Residue replacements in a nanobody designed against a head-tail joining protein

The target was the head-tail joining protein from Phyllobacteriaceae.

Target sequence: MAKSPLDAMKAQIAKGFKGKLRKGMIRRMVPGTGVDDFGDPVGMVPADFSFEGIRESFDASWAASAGIPSTDVGILVLLGSTAVEPKQGDTVQIEGMWHQVRRVLDIDPAGASMRLQAYEVSAP

Starting nanobody, numbered sequentially rather than by an antibody scheme: EVQLVESGGGLVQAGGSLRLSCAASGSISNFIAMGWYRQAPGKQRVVVASIVSDGSTLYSNSVKGRFTISRDNAKNTVYLQMNSLKPEDTAVYYCWLLLLGSGSYWGQGTQVTVSS

All structures and binding outcomes described here were computed, and none was checked by experiment.

Trial 1 introduced V52H+S56Y+G101N into the starting nanobody, which served as the reference. In CDR2, V52 lay against target Q12 and S56 made a backbone hydrogen bond to it; in CDR3, G101 made one to target R115. Computed binding went down sharply. The variant could not be placed reliably, possibly because two aromatic side chains crowded target Q12.

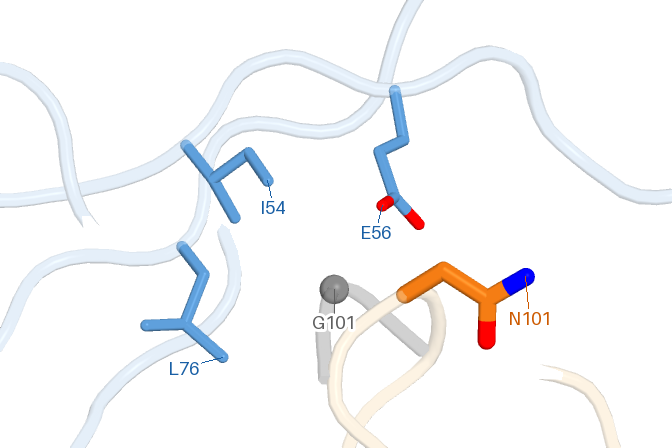
G101N overlaid on the reference pose near target I54, E56 and L76, with the old side chain gray, the new one orange and target residues blue. These views use one predicted model apiece and draw its polar contacts as dashes; the text follows the consensus of the predictions, so the two can differ.

Trial 2 tested I32L+S53H. I32 in CDR1 rested on G16 and F17 of the target helix, while S53 in CDR2 grazed target G16 and K20. The pair was strongly disfavored by the calculation. No dependable complex emerged, so contacts could not explain the loss.

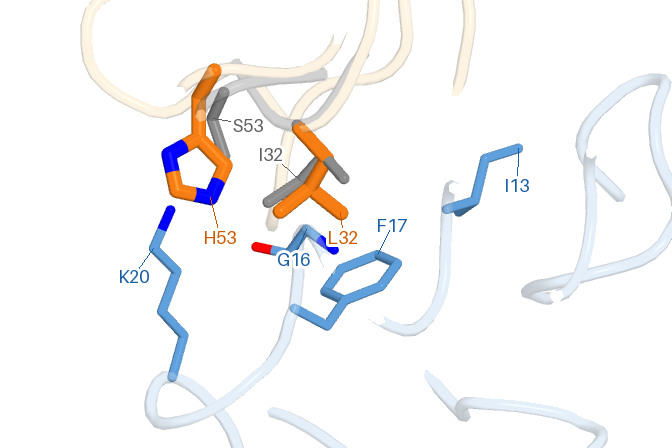
I32L+S53H overlaid on the reference pose near target I13, G16, F17 and K20.

In trial 3, S56I+L100Y replaced the serine bonded to target Q12 and a CDR3 leucine nestled against target F17, K20 and I54. This was predicted to impair binding greatly. The pose was uncertain; either larger side chain may have fitted poorly.

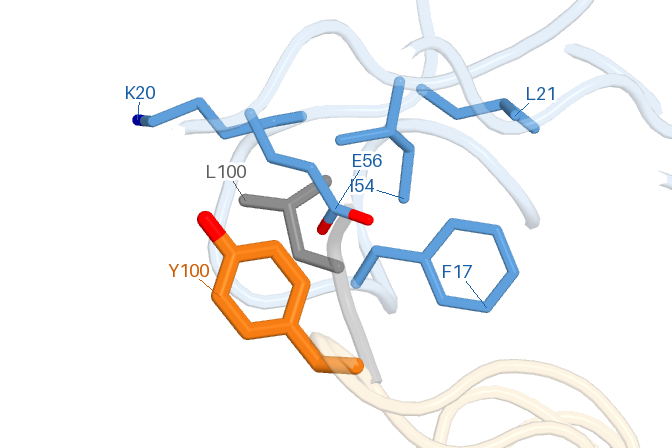
L100Y with target F17, K20, L21, I54 and E56.

Trial 4, S56Q+W96F+L100F, revisited those positions and added W96, a CDR3 residue touching target M9, I13 and P109. Computed binding fell steeply, and no reliable pose was found. Phenylalanine may have covered this nonpolar patch less fully than tryptophan, but its effect was not isolated.

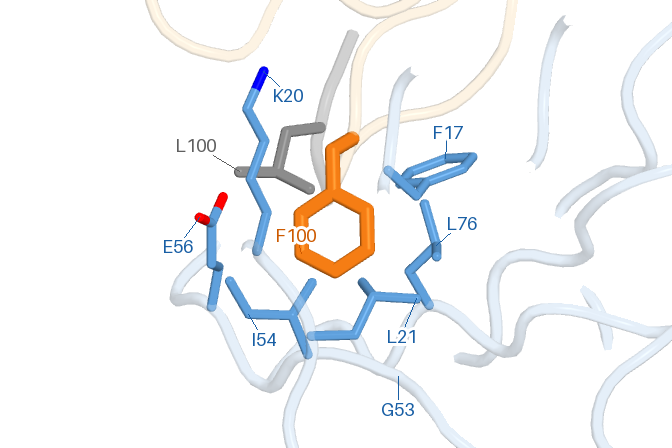
L100F overlaid on the reference pose near target F17, K20, I54 and L76.

Trial 5 made S50T+S56R+S102P. S50 and S56 in CDR2 were hydrogen-bonded to target Q12, and S102 in CDR3 had a backbone bond to target R115. The calculation heavily disfavored the set and left its placement unresolved. Arginine may have been repelled by target K15, or proline may have distorted CDR3.

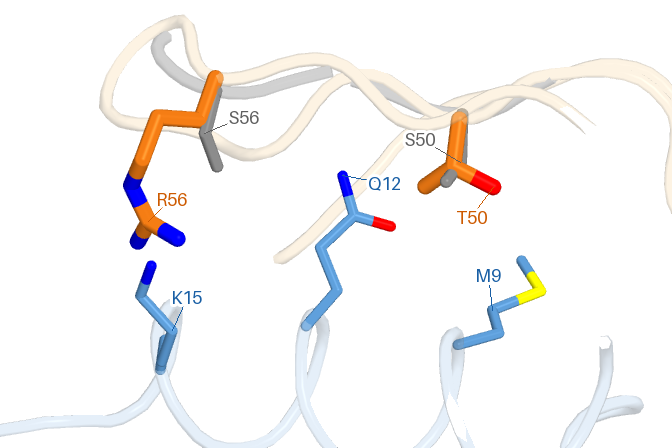
S50T+S56R overlaid on the reference pose near target M9, Q12 and K15.

Trial 6 altered CDR3 with L99V+L100A+S104Y. L100 sat against target F17, K20 and I54, whereas L99 only brushed target L76, and S104 target D106, D108 and P109. Predicted binding dropped markedly. There was no trustworthy pose, although alanine would plausibly have left target F17 and I54 less covered.

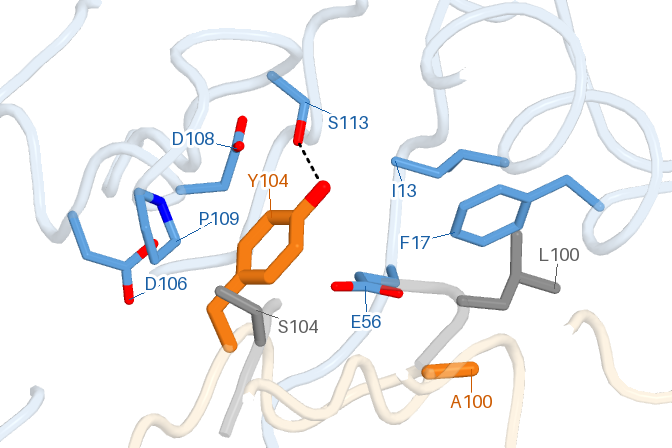
L100A+S104Y with target F17, E56, D106, D108 and P109.

Trial 7 combined V52T+G101R+S104H. V52 touched target Q12, G101 had its backbone bond to target R115, and S104 skimmed target D106, D108 and P109. The combination was predicted to improve binding and became the reference. T52 stayed against target Q12. R101 lay along I54 and E56 of a target strand and hydrogen-bonded to the backbone of target R55, while H104 settled against target D106, D108 and P109. Binder S102 gained a backbone bond to target E56, and binder L58 lost contact with target M9. Arginine and histidine probably suited this acidic surface and reached more of it, although no replacement could be credited alone.

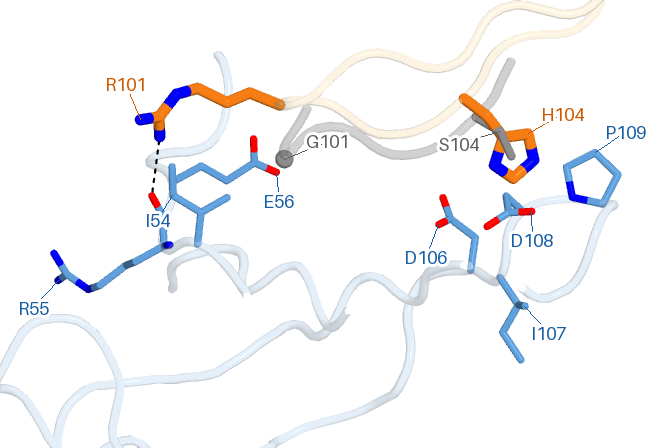
G101R+S104H with target I54, R55, E56, D106, D108 and P109.

Trial 8 applied S50A+L98T+L100F. S50 bonded to target Q12, L98 in CDR3 covered target I13 and F17, and L100 met target F17, K20 and I54. Computed binding went far down, and the binder's position became uncertain. Removing a hydroxyl beside the glutamine and adding one at a nonpolar patch may both have been costly.

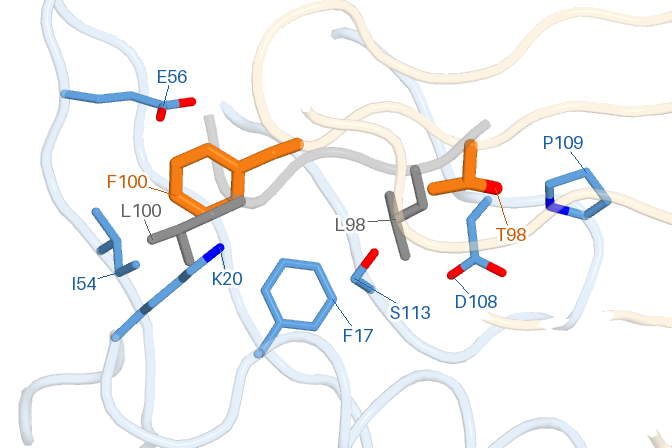
L98T+L100F with target F17, K20, I54, D108 and P109.

In trial 9, I32M+W96F changed the isoleucine on target G16 and F17 and the tryptophan on target M9 and I13. The pair was predicted to impair binding severely and yielded no credible complex. Both new residues were hydrophobic, which suggested that shape or size mattered at one or both sites.

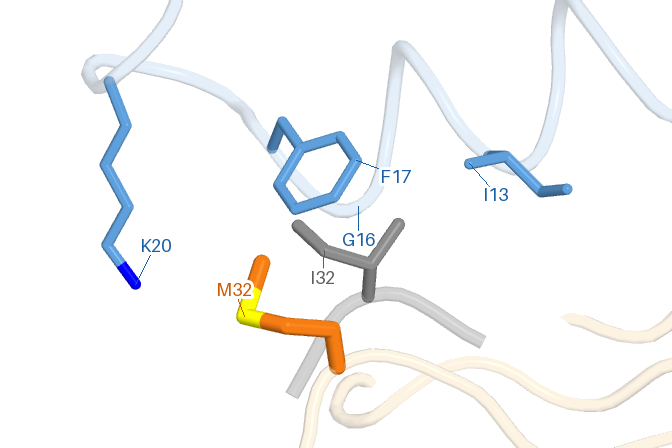
I32M with target I13, G16, F17 and K20.

Trial 10 tested S50H+W96T+L100E. S50 engaged target Q12, W96 target M9 and I13, and L100 target F17, K20 and I54. The calculation strongly disfavored the variant. Its contacts could not be assigned, but threonine and glutamate were probably poor partners for nonpolar surfaces.

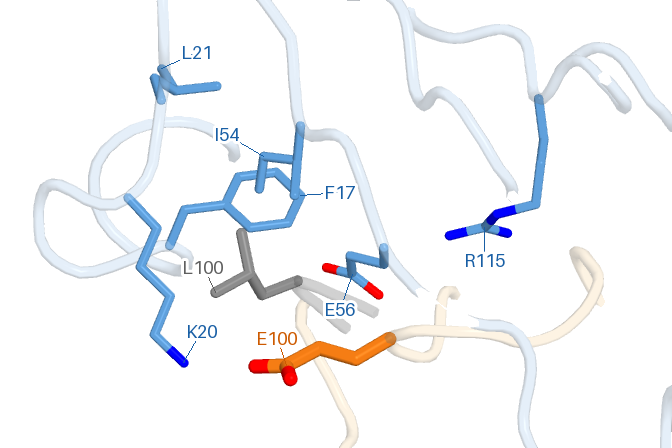
L100E with target F17, K20, I54, E56 and R115.

Trial 11 introduced A33V+T57H+L98M. A33 in CDR1 scarcely reached target I13, T57 in CDR2 grazed target Q12, and L98 rested on target I13 and F17. Computed binding went up substantially, and this variant became the reference. V33 pressed against target Q12 and I13, H57 remained peripheral, and M98 contacted target F17 and D108. Binder T52 now reached target G16, and S56 gained a hydrogen bond to target Q12 and contact with target K15. Framework Y37 lost target M9, and H104 lost target D106 and P109. Valine may have filled a gap and helped seat CDR2 on the helix, though its contribution was not isolated.

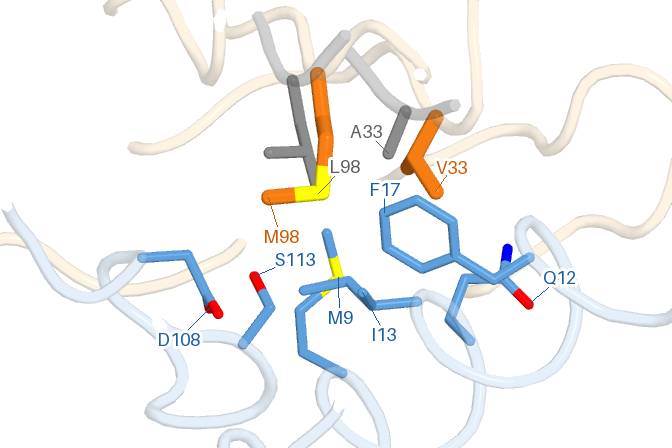
A33V+L98M with target Q12, I13, F17 and D108.

Trial 12 made S56D+L99N. S56 bonded to target Q12 and leaned on target K15, while L99 had no persistent contact. Predicted binding declined sharply. D56 formed a salt bridge with target K15, and binder R101 another with target E56, but position 56 lost its bonds to target Q12 and binder S50 lost its backbone bond there. The new charge pairs apparently could not compensate for the disrupted hydrogen bonds.

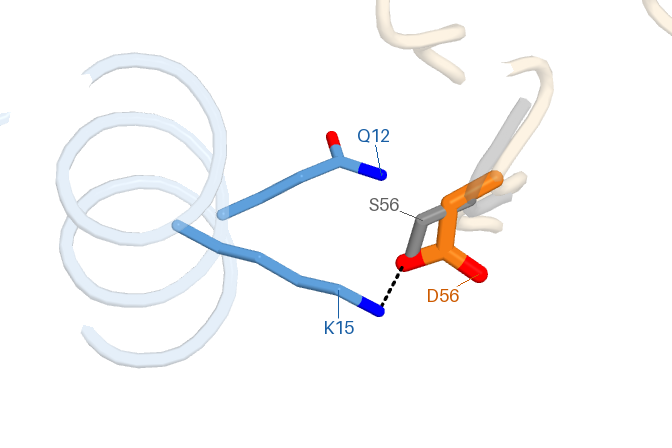
S56D with target Q12 and K15.

Trial 13, I32V+M98L, shortened the residue on target G16 and F17 and restored leucine where methionine touched target F17 and D108. The calculation favored the pair, which was carried forward as the reference. V32 kept both contacts, and L98 again covered target I13 and F17. Binder H104 regained target P109, while framework V47 lost target P5. Leucine may have fitted the nonpolar helix face better, which would imply that the gain in trial 11 came from the other replacements.

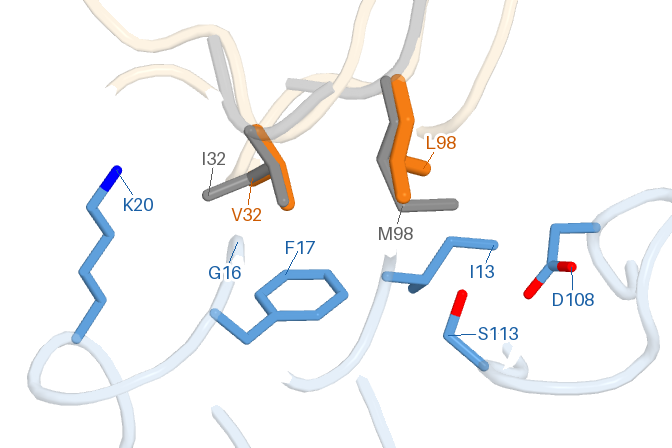
I32V+M98L with target I13, G16, F17 and D108.

Trial 14 tested L58Y+R101G+S102A. L58 in CDR2 touched target A8, M9 and Q12, R101 lay on target I54 and E56, and S102 made a backbone bond to that glutamate. Computed binding went down. Y58 lacked the target M9 contact, G101 only skimmed the surface, and A102 bonded to target R115 instead. Binder S50 also lost its backbone bond to target Q12. Reduced coverage of both helix and strand was a likely cause.

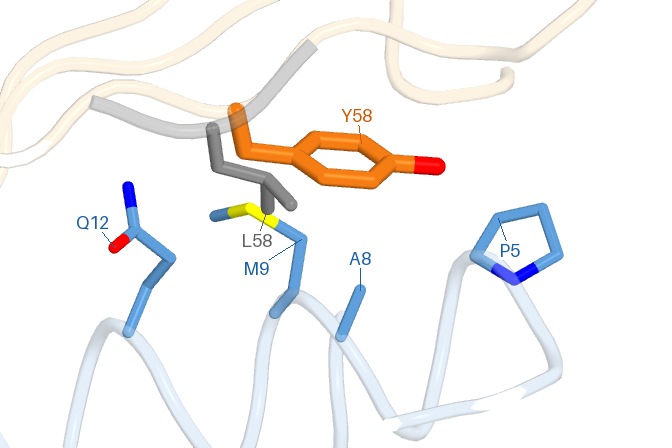
L58Y with target P5, A8, M9 and Q12.

Trial 15 altered CDR2 with T52L+S56N+L58Y. T52 touched target Q12 and G16, S56 bonded to target Q12 and K15, and L58 covered target A8, M9 and Q12. The set was predicted to impair binding greatly. L52 added contact with target K15, but N56 retained no hydrogen bonds and Y58 missed target M9. Binder S50 lost its backbone bond to target Q12, and S53 its bond to target K20. The added bulk probably displaced the loop.

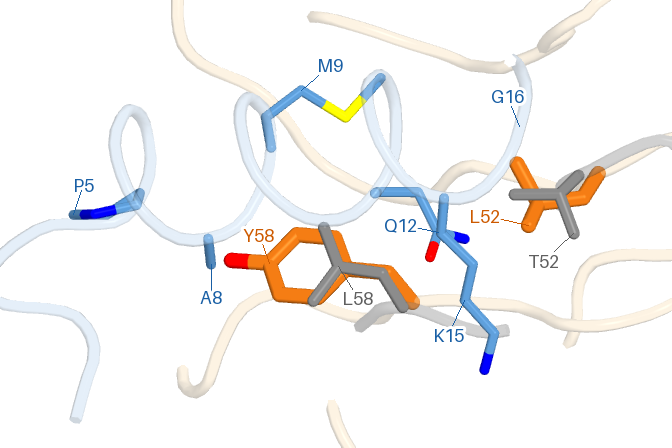
T52L+L58Y with target A8, M9, Q12, K15 and G16.

In trial 16, S53Q+L58V+S102D replaced the serine bonded to target K20, the leucine on target A8, M9 and Q12, and the serine bonded to target E56. The variant was heavily disfavored by the calculation. Q53 lost the hydrogen bond, V58 fell short of target M9, and D102 kept its backbone bond but brought negative charge beside target E56. Repulsion plausibly compounded the lost contacts.

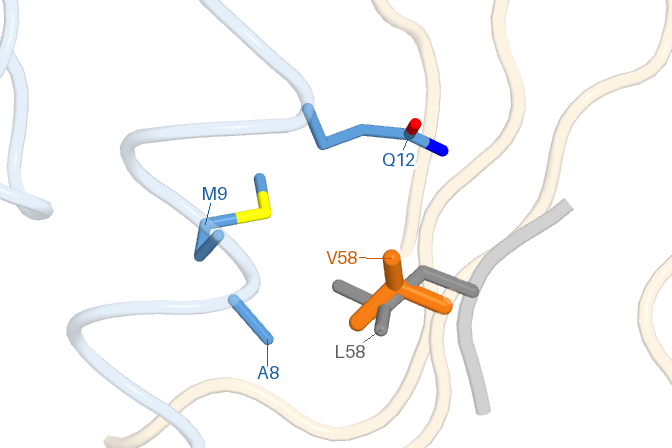
L58V with target A8, M9 and Q12.

Trial 17 combined T52A+S53R+G103D. T52 met target Q12 and G16, S53 bonded to target K20, and G103 in CDR3 brushed target R115. Computed binding fell steeply, with no well-defined pose. Lost packing at position 52 or an arginine beside the target lysine may have contributed.

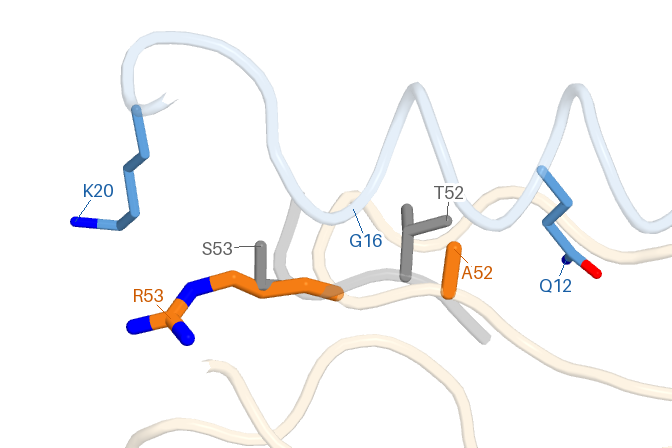
T52A+S53R with target Q12, G16 and K20.

Trial 18 made R101G+S102R+H104S. R101 touched target I54 and E56, S102 bonded to the latter, and H104 rested on target D108 and P109. The calculation predicted a large loss of binding. G101 and S104 made only glancing contacts, while R102 formed a backbone bond to target R115. An arginine one position along apparently could not replace the lost packing.

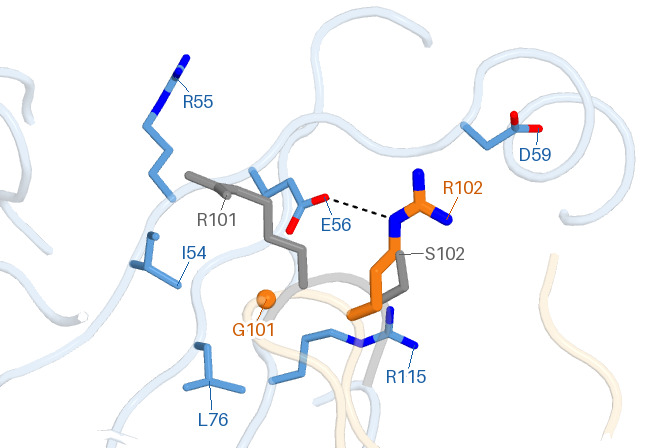
R101G+S102R with target I54, R55, E56 and R115.

Trial 19 tested S53R+L100Y, at the serine bonded to target K20 and the leucine on target F17, K20 and I54. Predicted binding went far down. R53 placed positive charge near target K20. Y100 bonded to that lysine's backbone but lost target F17, and binder R101 and S102 both disengaged from target E56. Charge repulsion and a shifted CDR3 were the likely causes.

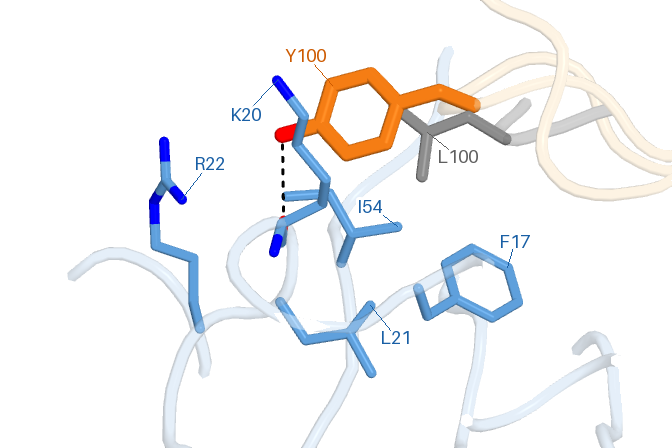
L100Y with target F17, K20, L21, R22 and I54.

The best design was that of trial 13. It carried I32V+A33V+V52T+T57H+G101R+S104H, had a confidently modelled interface, and was strongly favored over the start by the calculation.

Final sequence: EVQLVESGGGLVQAGGSLRLSCAASGSISNFVVMGWYRQAPGKQRVVVASITSDGSHLYSNSVKGRFTISRDNAKNTVYLQMNSLKPEDTAVYYCWLLLLRSGHYWGQGTQVTVSS

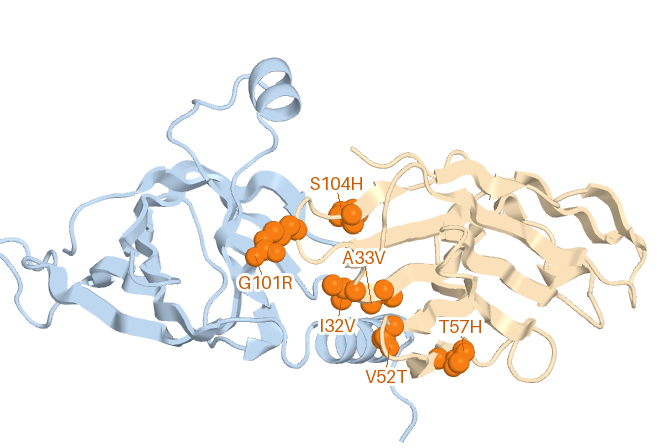
The final complex, with the target pale blue, the binder pale orange and side chains differing from the start as orange spheres.

Overall, the predictions favored a binder that covered the nonpolar face of the target helix, at M9, I13, G16 and F17, with closely fitting hydrophobic side chains: valines at binder positions 32 and 33, leucines at 58, 98 and 100, and tryptophan at 96. Framework Y37 and W106 joined W96 against target P109. Beside this core, they favored small hydroxyl-bearing residues in CDR2, with S50 and S56 bonding to target Q12, S56 also to target K15, S53 to target K20, and T52 lying against the helix. On the acidic flank, they favored R101 along target I54 and E56, a backbone bond from S102 to target E56, and H104 on target D108 and P109.

The predictions disfavored bulkier residues at binder positions 50, 52, 53 and 56, a smaller residue at 96, every tested replacement of L58 or L100, and like charges beside target K20 or E56. Variants that gained a salt bridge or hydrogen bond while giving up established contacts with target Q12 or F17 were also disfavored. Because every trial combined replacements, these preferences for individual positions remained inferences.